# A minibinder for the helical face of a Clostridium AraC-family regulator

An exposed tyrosine stood out at this site, set on a short helix among histidines and basic residues. The target was an AraC-family transcriptional regulator from Clostridium, possibly just one domain of it, and the binder was a 65-residue miniprotein.

Target sequence: MNYDSCIKKSIEYIEHNLNRKIELKDIAQRVFLSKYHFHRVFHAAVGKPVAEYIRNRRLAKAADELLSTDHKIVNIALKYQFSSQESFTKAFKRIYGIPPREFRKNGNNVTMIKSRKKVVHSLSMAA

Starting binder: DELDEEELEIEIDRRILEIEYIIEARIRALARRRGFSERTIERIADFVFENSDDFFDELRRALRQ

Nothing here was measured: the structures were computed, and each effect on binding was a prediction drawn from the modelled interface.

That tyrosine, target Y36, lay between the binder's two helices. The first helix ran from target R55 and R94 past H39 and H43 to R40, while the second covered S34 through H37. Each candidate was made from the best design so far, the incumbent, and compared with it.

## Hydrophobic contacts and the basic edge

Candidate 1 changed I to F at position 10, L to W at position 17 and F to Y at position 49. On the matter of these mutations, predicted binding suffered. Binder I10 had rested on target A51, E52 and R55, L17 on H39 and H43, and F49 on H37 and R40. All three side chains grew, so crowding was plausible, but the candidate could not be placed reliably and no single mutation could be blamed.

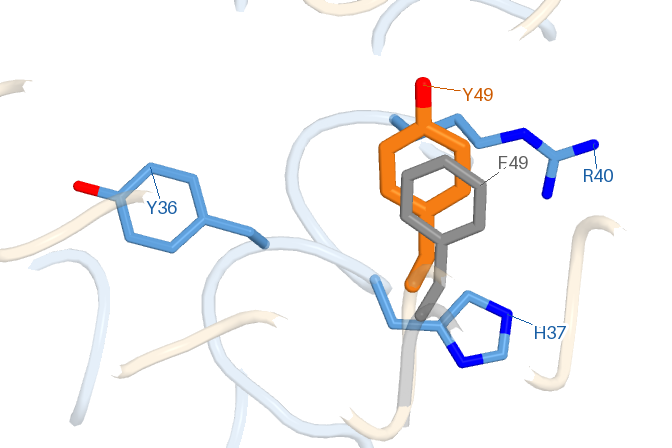
F to Y at binder position 49 near target Y36, H37 and R40, with the old side chain gray, the new one orange and target residues blue. These views use one predicted model apiece and draw its polar contacts as dashes; the description keeps to bonds found in a majority of the models.

Candidate 2 changed E to F at position 7. The takeaway was that predicted binding held about steady. The glutamate had formed salt bridges with target R55 and R94, whereas the ring simply lay against R94. Binder E6 picked up a salt bridge to R55, which may have made up for the loss.

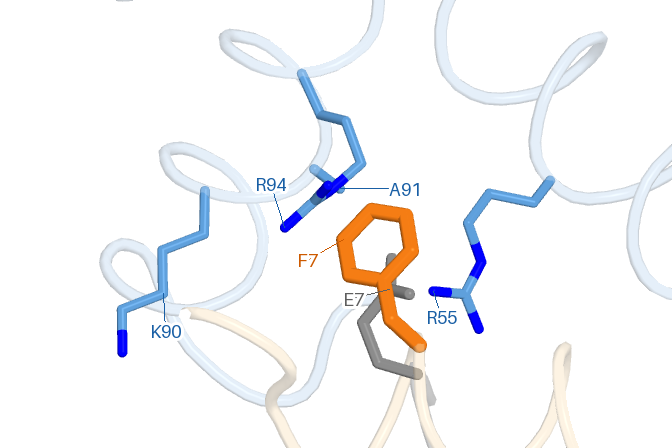
E to F at binder position 7, with target R55, K90, A91 and R94.

Candidate 3 changed D to T at position 13, D to G at position 46 and F to Y at position 49. Of the two designs, the incumbent was by far the better predicted binder. Binder D13 had hydrogen-bonded to target H39, and D46 and F49 had both lain against H37. Threonine lacked the charge, and glycine tends to loosen a helix, but no trustworthy pose emerged to separate the causes.

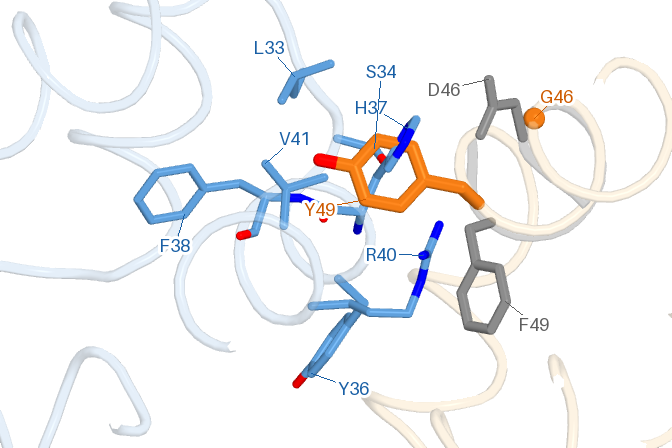
F to Y at binder position 49 and D to G at position 46, laid onto the earlier pose beside target S34, Y36, H37 and R40.

Candidate 4 changed F to V at position 56, which probably impaired binding in the model. The phenylalanine had packed against target Y36. Valine, shorter and less suited to a helix, presumably could not replace that ring contact, although the candidate's placement was too uncertain to show it.

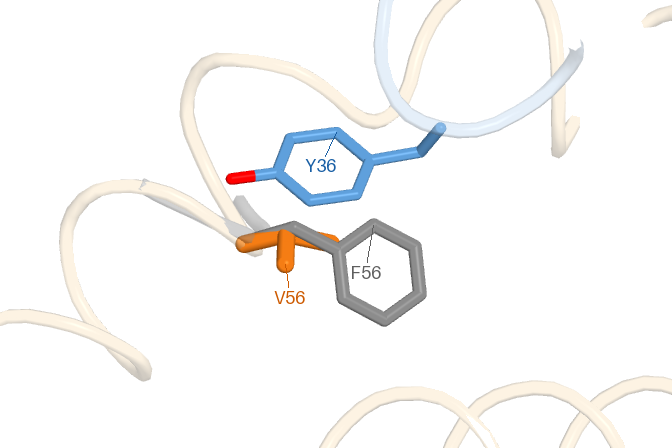
F to V at binder position 56, beside target Y36.

## The histidine-rich helix and its preceding loop

Candidate 5 changed L to Y at position 17. For this mutation, predicted binding improved. The leucine had touched target H39 and H43, while the tyrosine lay against R40 and H43, whose flat side-chain groups suit an aromatic partner. Binder Y21 gave up its contacts with those two residues. Elsewhere, binder D13 gained a hydrogen bond to the backbone of target A51, and D46 gained bonds to target Y3 and R40, so the benefit may have been spread out. This candidate became the incumbent.

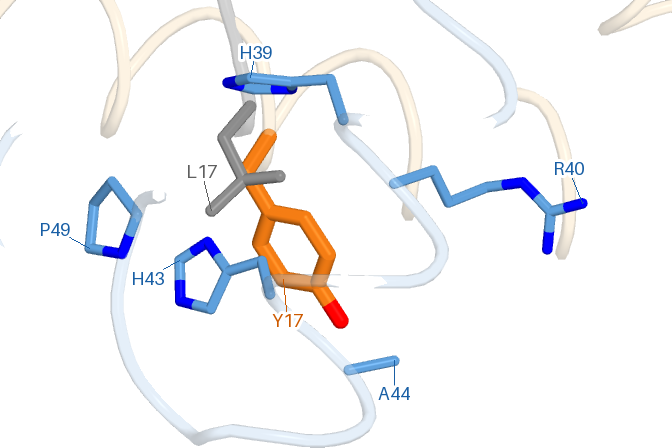
L to Y at binder position 17, with target H39, R40, H43 and A44.

Candidate 6 changed E to Q at position 50, and the upshot was little change in predicted binding. The glutamine kept the hydrogen bonds to target H37 and the S34 backbone and added further ones to S34. The charge therefore seemed dispensable, but the extra bonds brought no evident benefit, and the mutation was not kept.

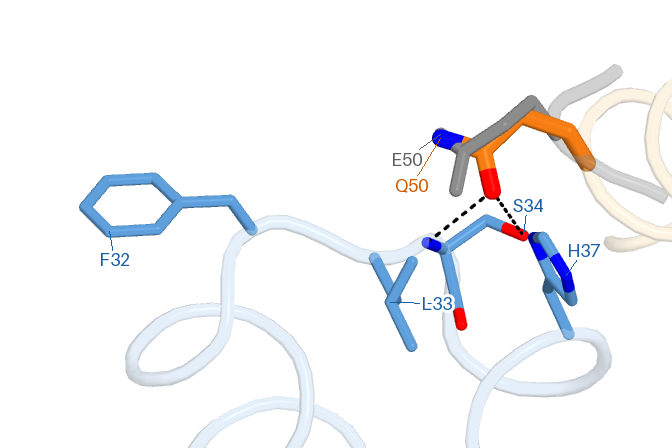
E to Q at binder position 50, with target L33, S34 and H37.

## The serine patch

Candidate 7 changed E to D at position 6. Between the incumbent and this variant, the better predicted binder was the variant. The glutamate had leaned on target F82, whereas the aspartate hydrogen-bonded to S87 and to both the side chain and backbone of S83. The shorter reach apparently put the carboxylate where the serines could meet it. Binder E7 also traded its salt bridge with target R55 for one with K90. The mutation was carried forward.

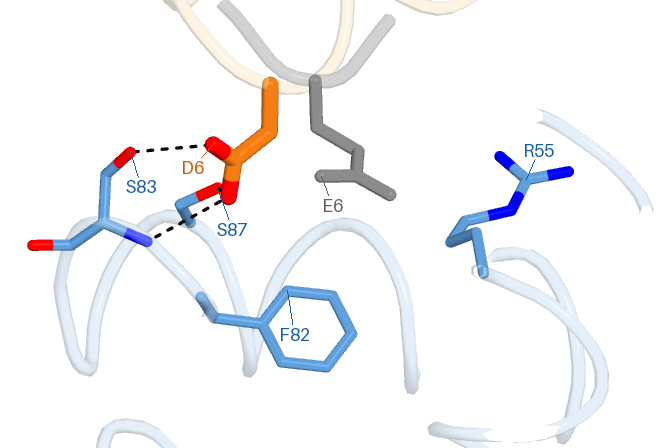
E to D at binder position 6, with target F82, S83 and S87.

Candidate 8 changed E to R at position 5, D back to E at position 6 and D to E at position 46. Together these probably weakened modelled binding severely. Binder E6 lost the serine bonds and only grazed target F82. Binder E46 still reached target Y3 and H37 but lost the R40 salt bridge and the H37 hydrogen bond, and R5 found no lasting partner. Undoing the aspartate at position 6 likely contributed, though its share was unknown.

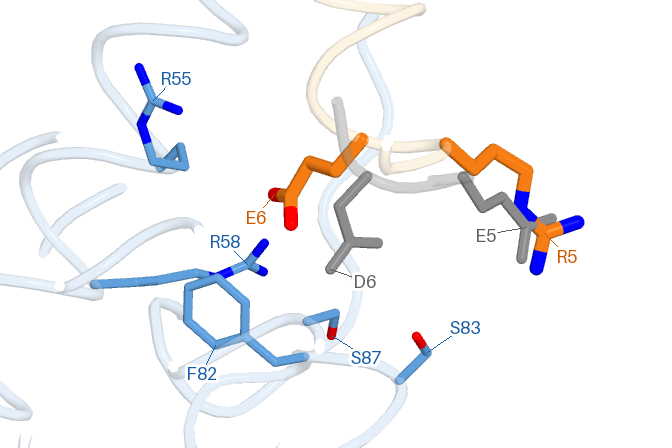
D to E at binder position 6 and E to R at position 5, with target R55, F82, S83 and S87.

## Around H39, H37 and R40

Candidate 9 changed D to E at position 13. With this mutation, predicted binding declined. The glutamate preserved the hydrogen bonds to target H39 and the A51 backbone, and it also touched P49 and V50. The contacts did not explain the decline, though a longer, more flexible side chain may have cost more to hold in place.

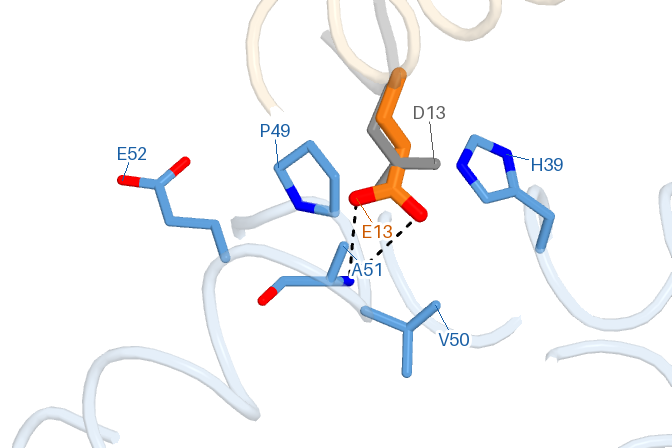
D to E at binder position 13, with target H39, P49, V50 and A51.

Candidate 10 changed F to H at position 49. The result was a sharp deterioration in predicted binding. Like the phenylalanine, the histidine packed against target H37 and R40 and bonded to S34 through its backbone, although binder D46 lost its salt bridge to R40. So small a change in contacts hardly accounted for the drop. A smaller, more polar ring may simply have filled this spot less well.

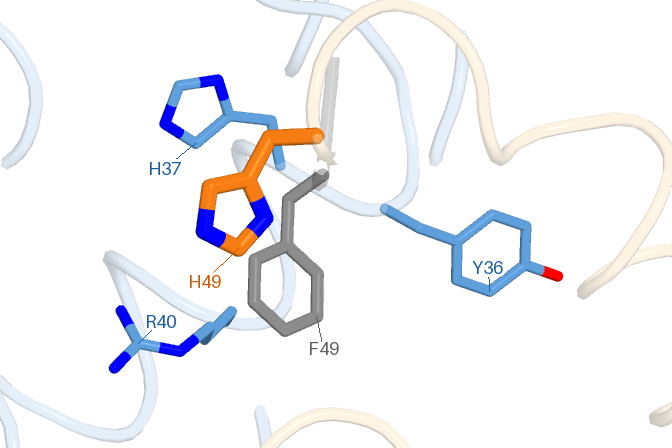
F to H at binder position 49, with target Y36, H37 and R40.

Candidate 11 changed D to N at position 46. Of this variant and the incumbent, neither was clearly the better predicted binder. The asparagine lost the bond to target Y3, stayed bonded to H37 and replaced the R40 salt bridge with a hydrogen bond. A neutral amide apparently served about as well as the acid, and the incumbent stayed.

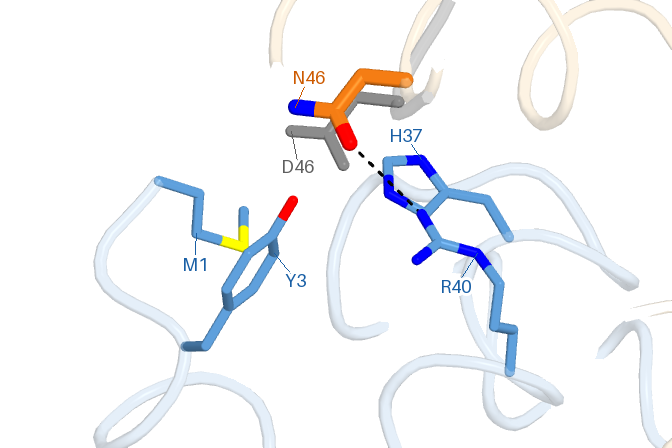
D to N at binder position 46, with target Y3, H37 and R40.

## Charged positions at either end of the site

Candidate 12 changed E to D at position 7, which probably made no real difference to modelled binding and was not kept. The glutamate had paired with target K90, while the aspartate formed salt bridges with R55, K90 and R94. Since phenylalanine had also been tolerated here, ion pairs at this edge seemed to be worth little, perhaps because water competed for them.

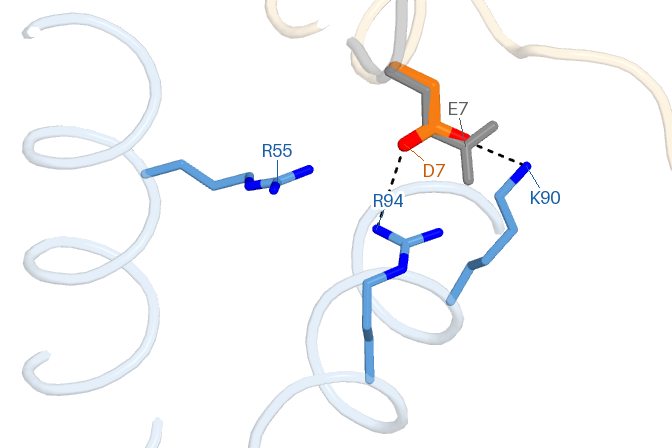
E to D at binder position 7, with target R55, K90 and R94.

Candidate 13 changed D to Y at position 46. As for this mutation, predicted binding was essentially unaffected, and the incumbent remained. The tyrosine gave up the polar bonds to target Y3, H37 and R40 and packed against M1 and H37 instead. Packing may have offset the lost bonds, or those bonds may never have contributed much.

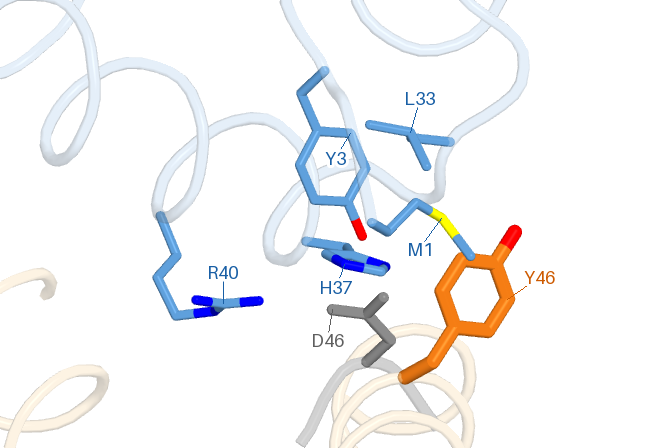
D to Y at binder position 46, with target M1, Y3, H37 and R40.

## The backbone at K35 and Y36, and the flanking contacts

Candidate 14 changed D to L at position 53. Here the takeaway was a steep fall in predicted binding. The aspartate had sat against target S34, K35 and Y36 and hydrogen-bonded to the backbone of the latter two. Backbone NH groups at the start of a helix are natural partners for a carboxylate, and leucine could not satisfy them. It only brushed target L24 and K35, the binder shifted, and even the distant binder D6 lost its bonds to target S83. This suggested that D53 anchored the pose.

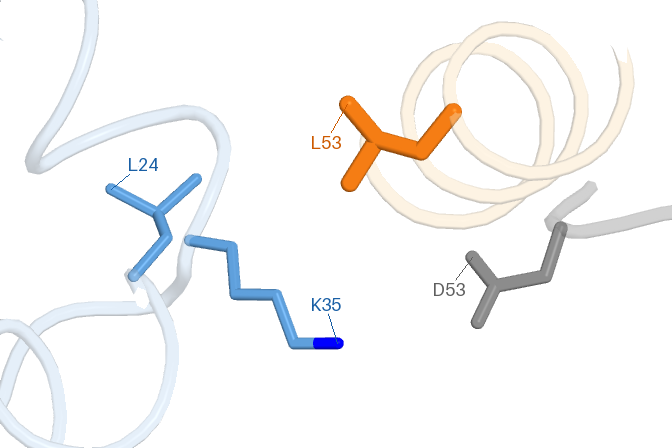
D to L at binder position 53, with the old binder laid onto the new pose beside target L24 and K35.

Candidate 15 changed D to T at position 4, E to N at position 5 and D to E at position 46. Of the pair, the incumbent was the better predicted binder. Binder T4 merely touched target S87 where the aspartate had hydrogen-bonded, and N5 had no consistent contact. Binder E46 again lost the R40 salt bridge and the H37 hydrogen bond. Tyrosine had shed the same bonds without penalty, so the cause could not be pinned on that loss.

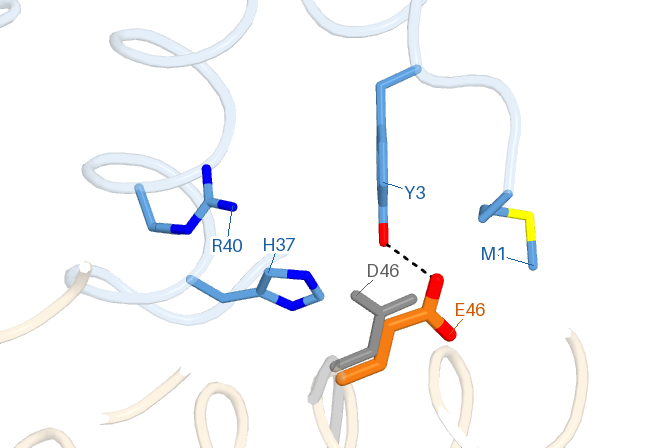
D to E at binder position 46, with target Y3, H37 and R40.

## The surface from E52 to S34

Candidate 16 changed R to Y at position 14, which probably improved modelled binding. The arginine had formed a salt bridge with target E52 but also sat near the like charge of R55. The tyrosine kept hold of E52 through a hydrogen bond and packed against H43, P49 and E52. The added packing, perhaps helped by removing the repulsion, plausibly explained the gain. This candidate became the incumbent.

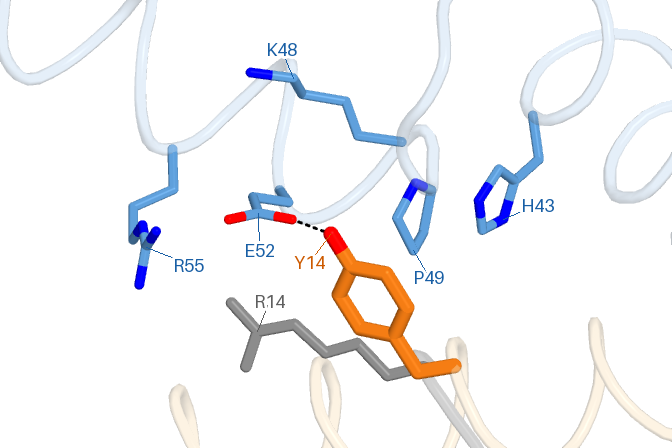
R to Y at binder position 14, with target H43, P49, E52 and R55.

Candidate 17 changed E to Q at position 20, E to Q at position 50 and D to P at position 54. On the matter of this trio, predicted binding improved, and all three were kept. Binder Q20 retained the hydrogen bond to target H39 and added one to the Y36 backbone, consistent with an amide's ability to donate as well as accept. Binder Q50 again added bonds to target S34, though alone it had made little difference in an earlier design. Position 54 had no lasting target contact before or after, so any effect of the proline was presumably indirect. No single mutation could take the credit.

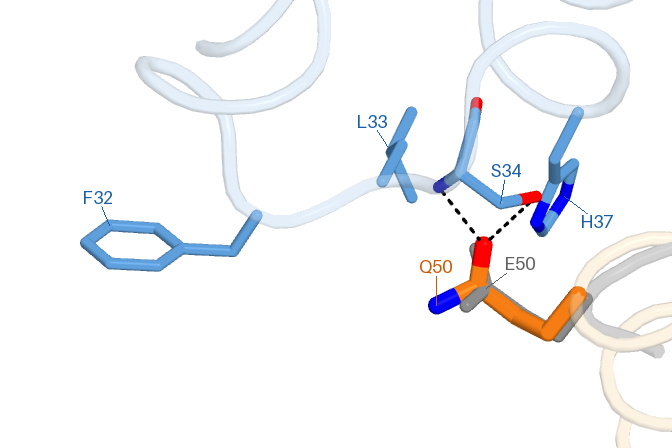
E to Q at binder position 50, with target F32, L33, S34 and H37.

## What the predictions favored

Candidate 17 was the best design overall, with a confidently modelled interface and far better predicted binding than the start. It carried new residues at D6, Y14, Y17, Q20, Q50 and P54.

Final binder: DELDEDELEIEIDYRIYEIQYIIEARIRALARRRGFSERTIERIADFVFQNSDPFFDELRRALRQ

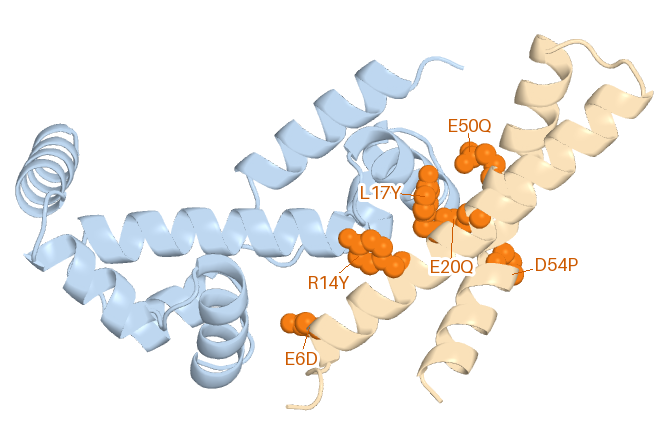
The whole final complex, with the target pale blue, the binder pale orange and the side chains that differ from the start as orange spheres.

The predictions favored an aspartate at binder position 53, facing the backbone of target K35 and Y36, flanked by phenylalanines at position 49, against H37 and R40, and position 56, against Y36. On the first helix they favored tyrosines at positions 14 and 17, covering the target's surface from R40 and H43 to P49 and E52. Aspartate was preferred to glutamate at positions 6 and 13, although the bonds from binder D6 to the target's serines were not evident in the final model. Glutamines at positions 20 and 50 belonged to the best combination without being shown to help individually.

Binder positions 7 and 46 accepted both acidic and aromatic side chains, and extra salt bridges from position 7 earned nothing. The predictions argued most strongly against leucine at position 53 and histidine at position 49, and also against valine at position 56. Tyrosine at position 49 and glutamate at position 46 remained suspect, having appeared only in combinations that fared worse.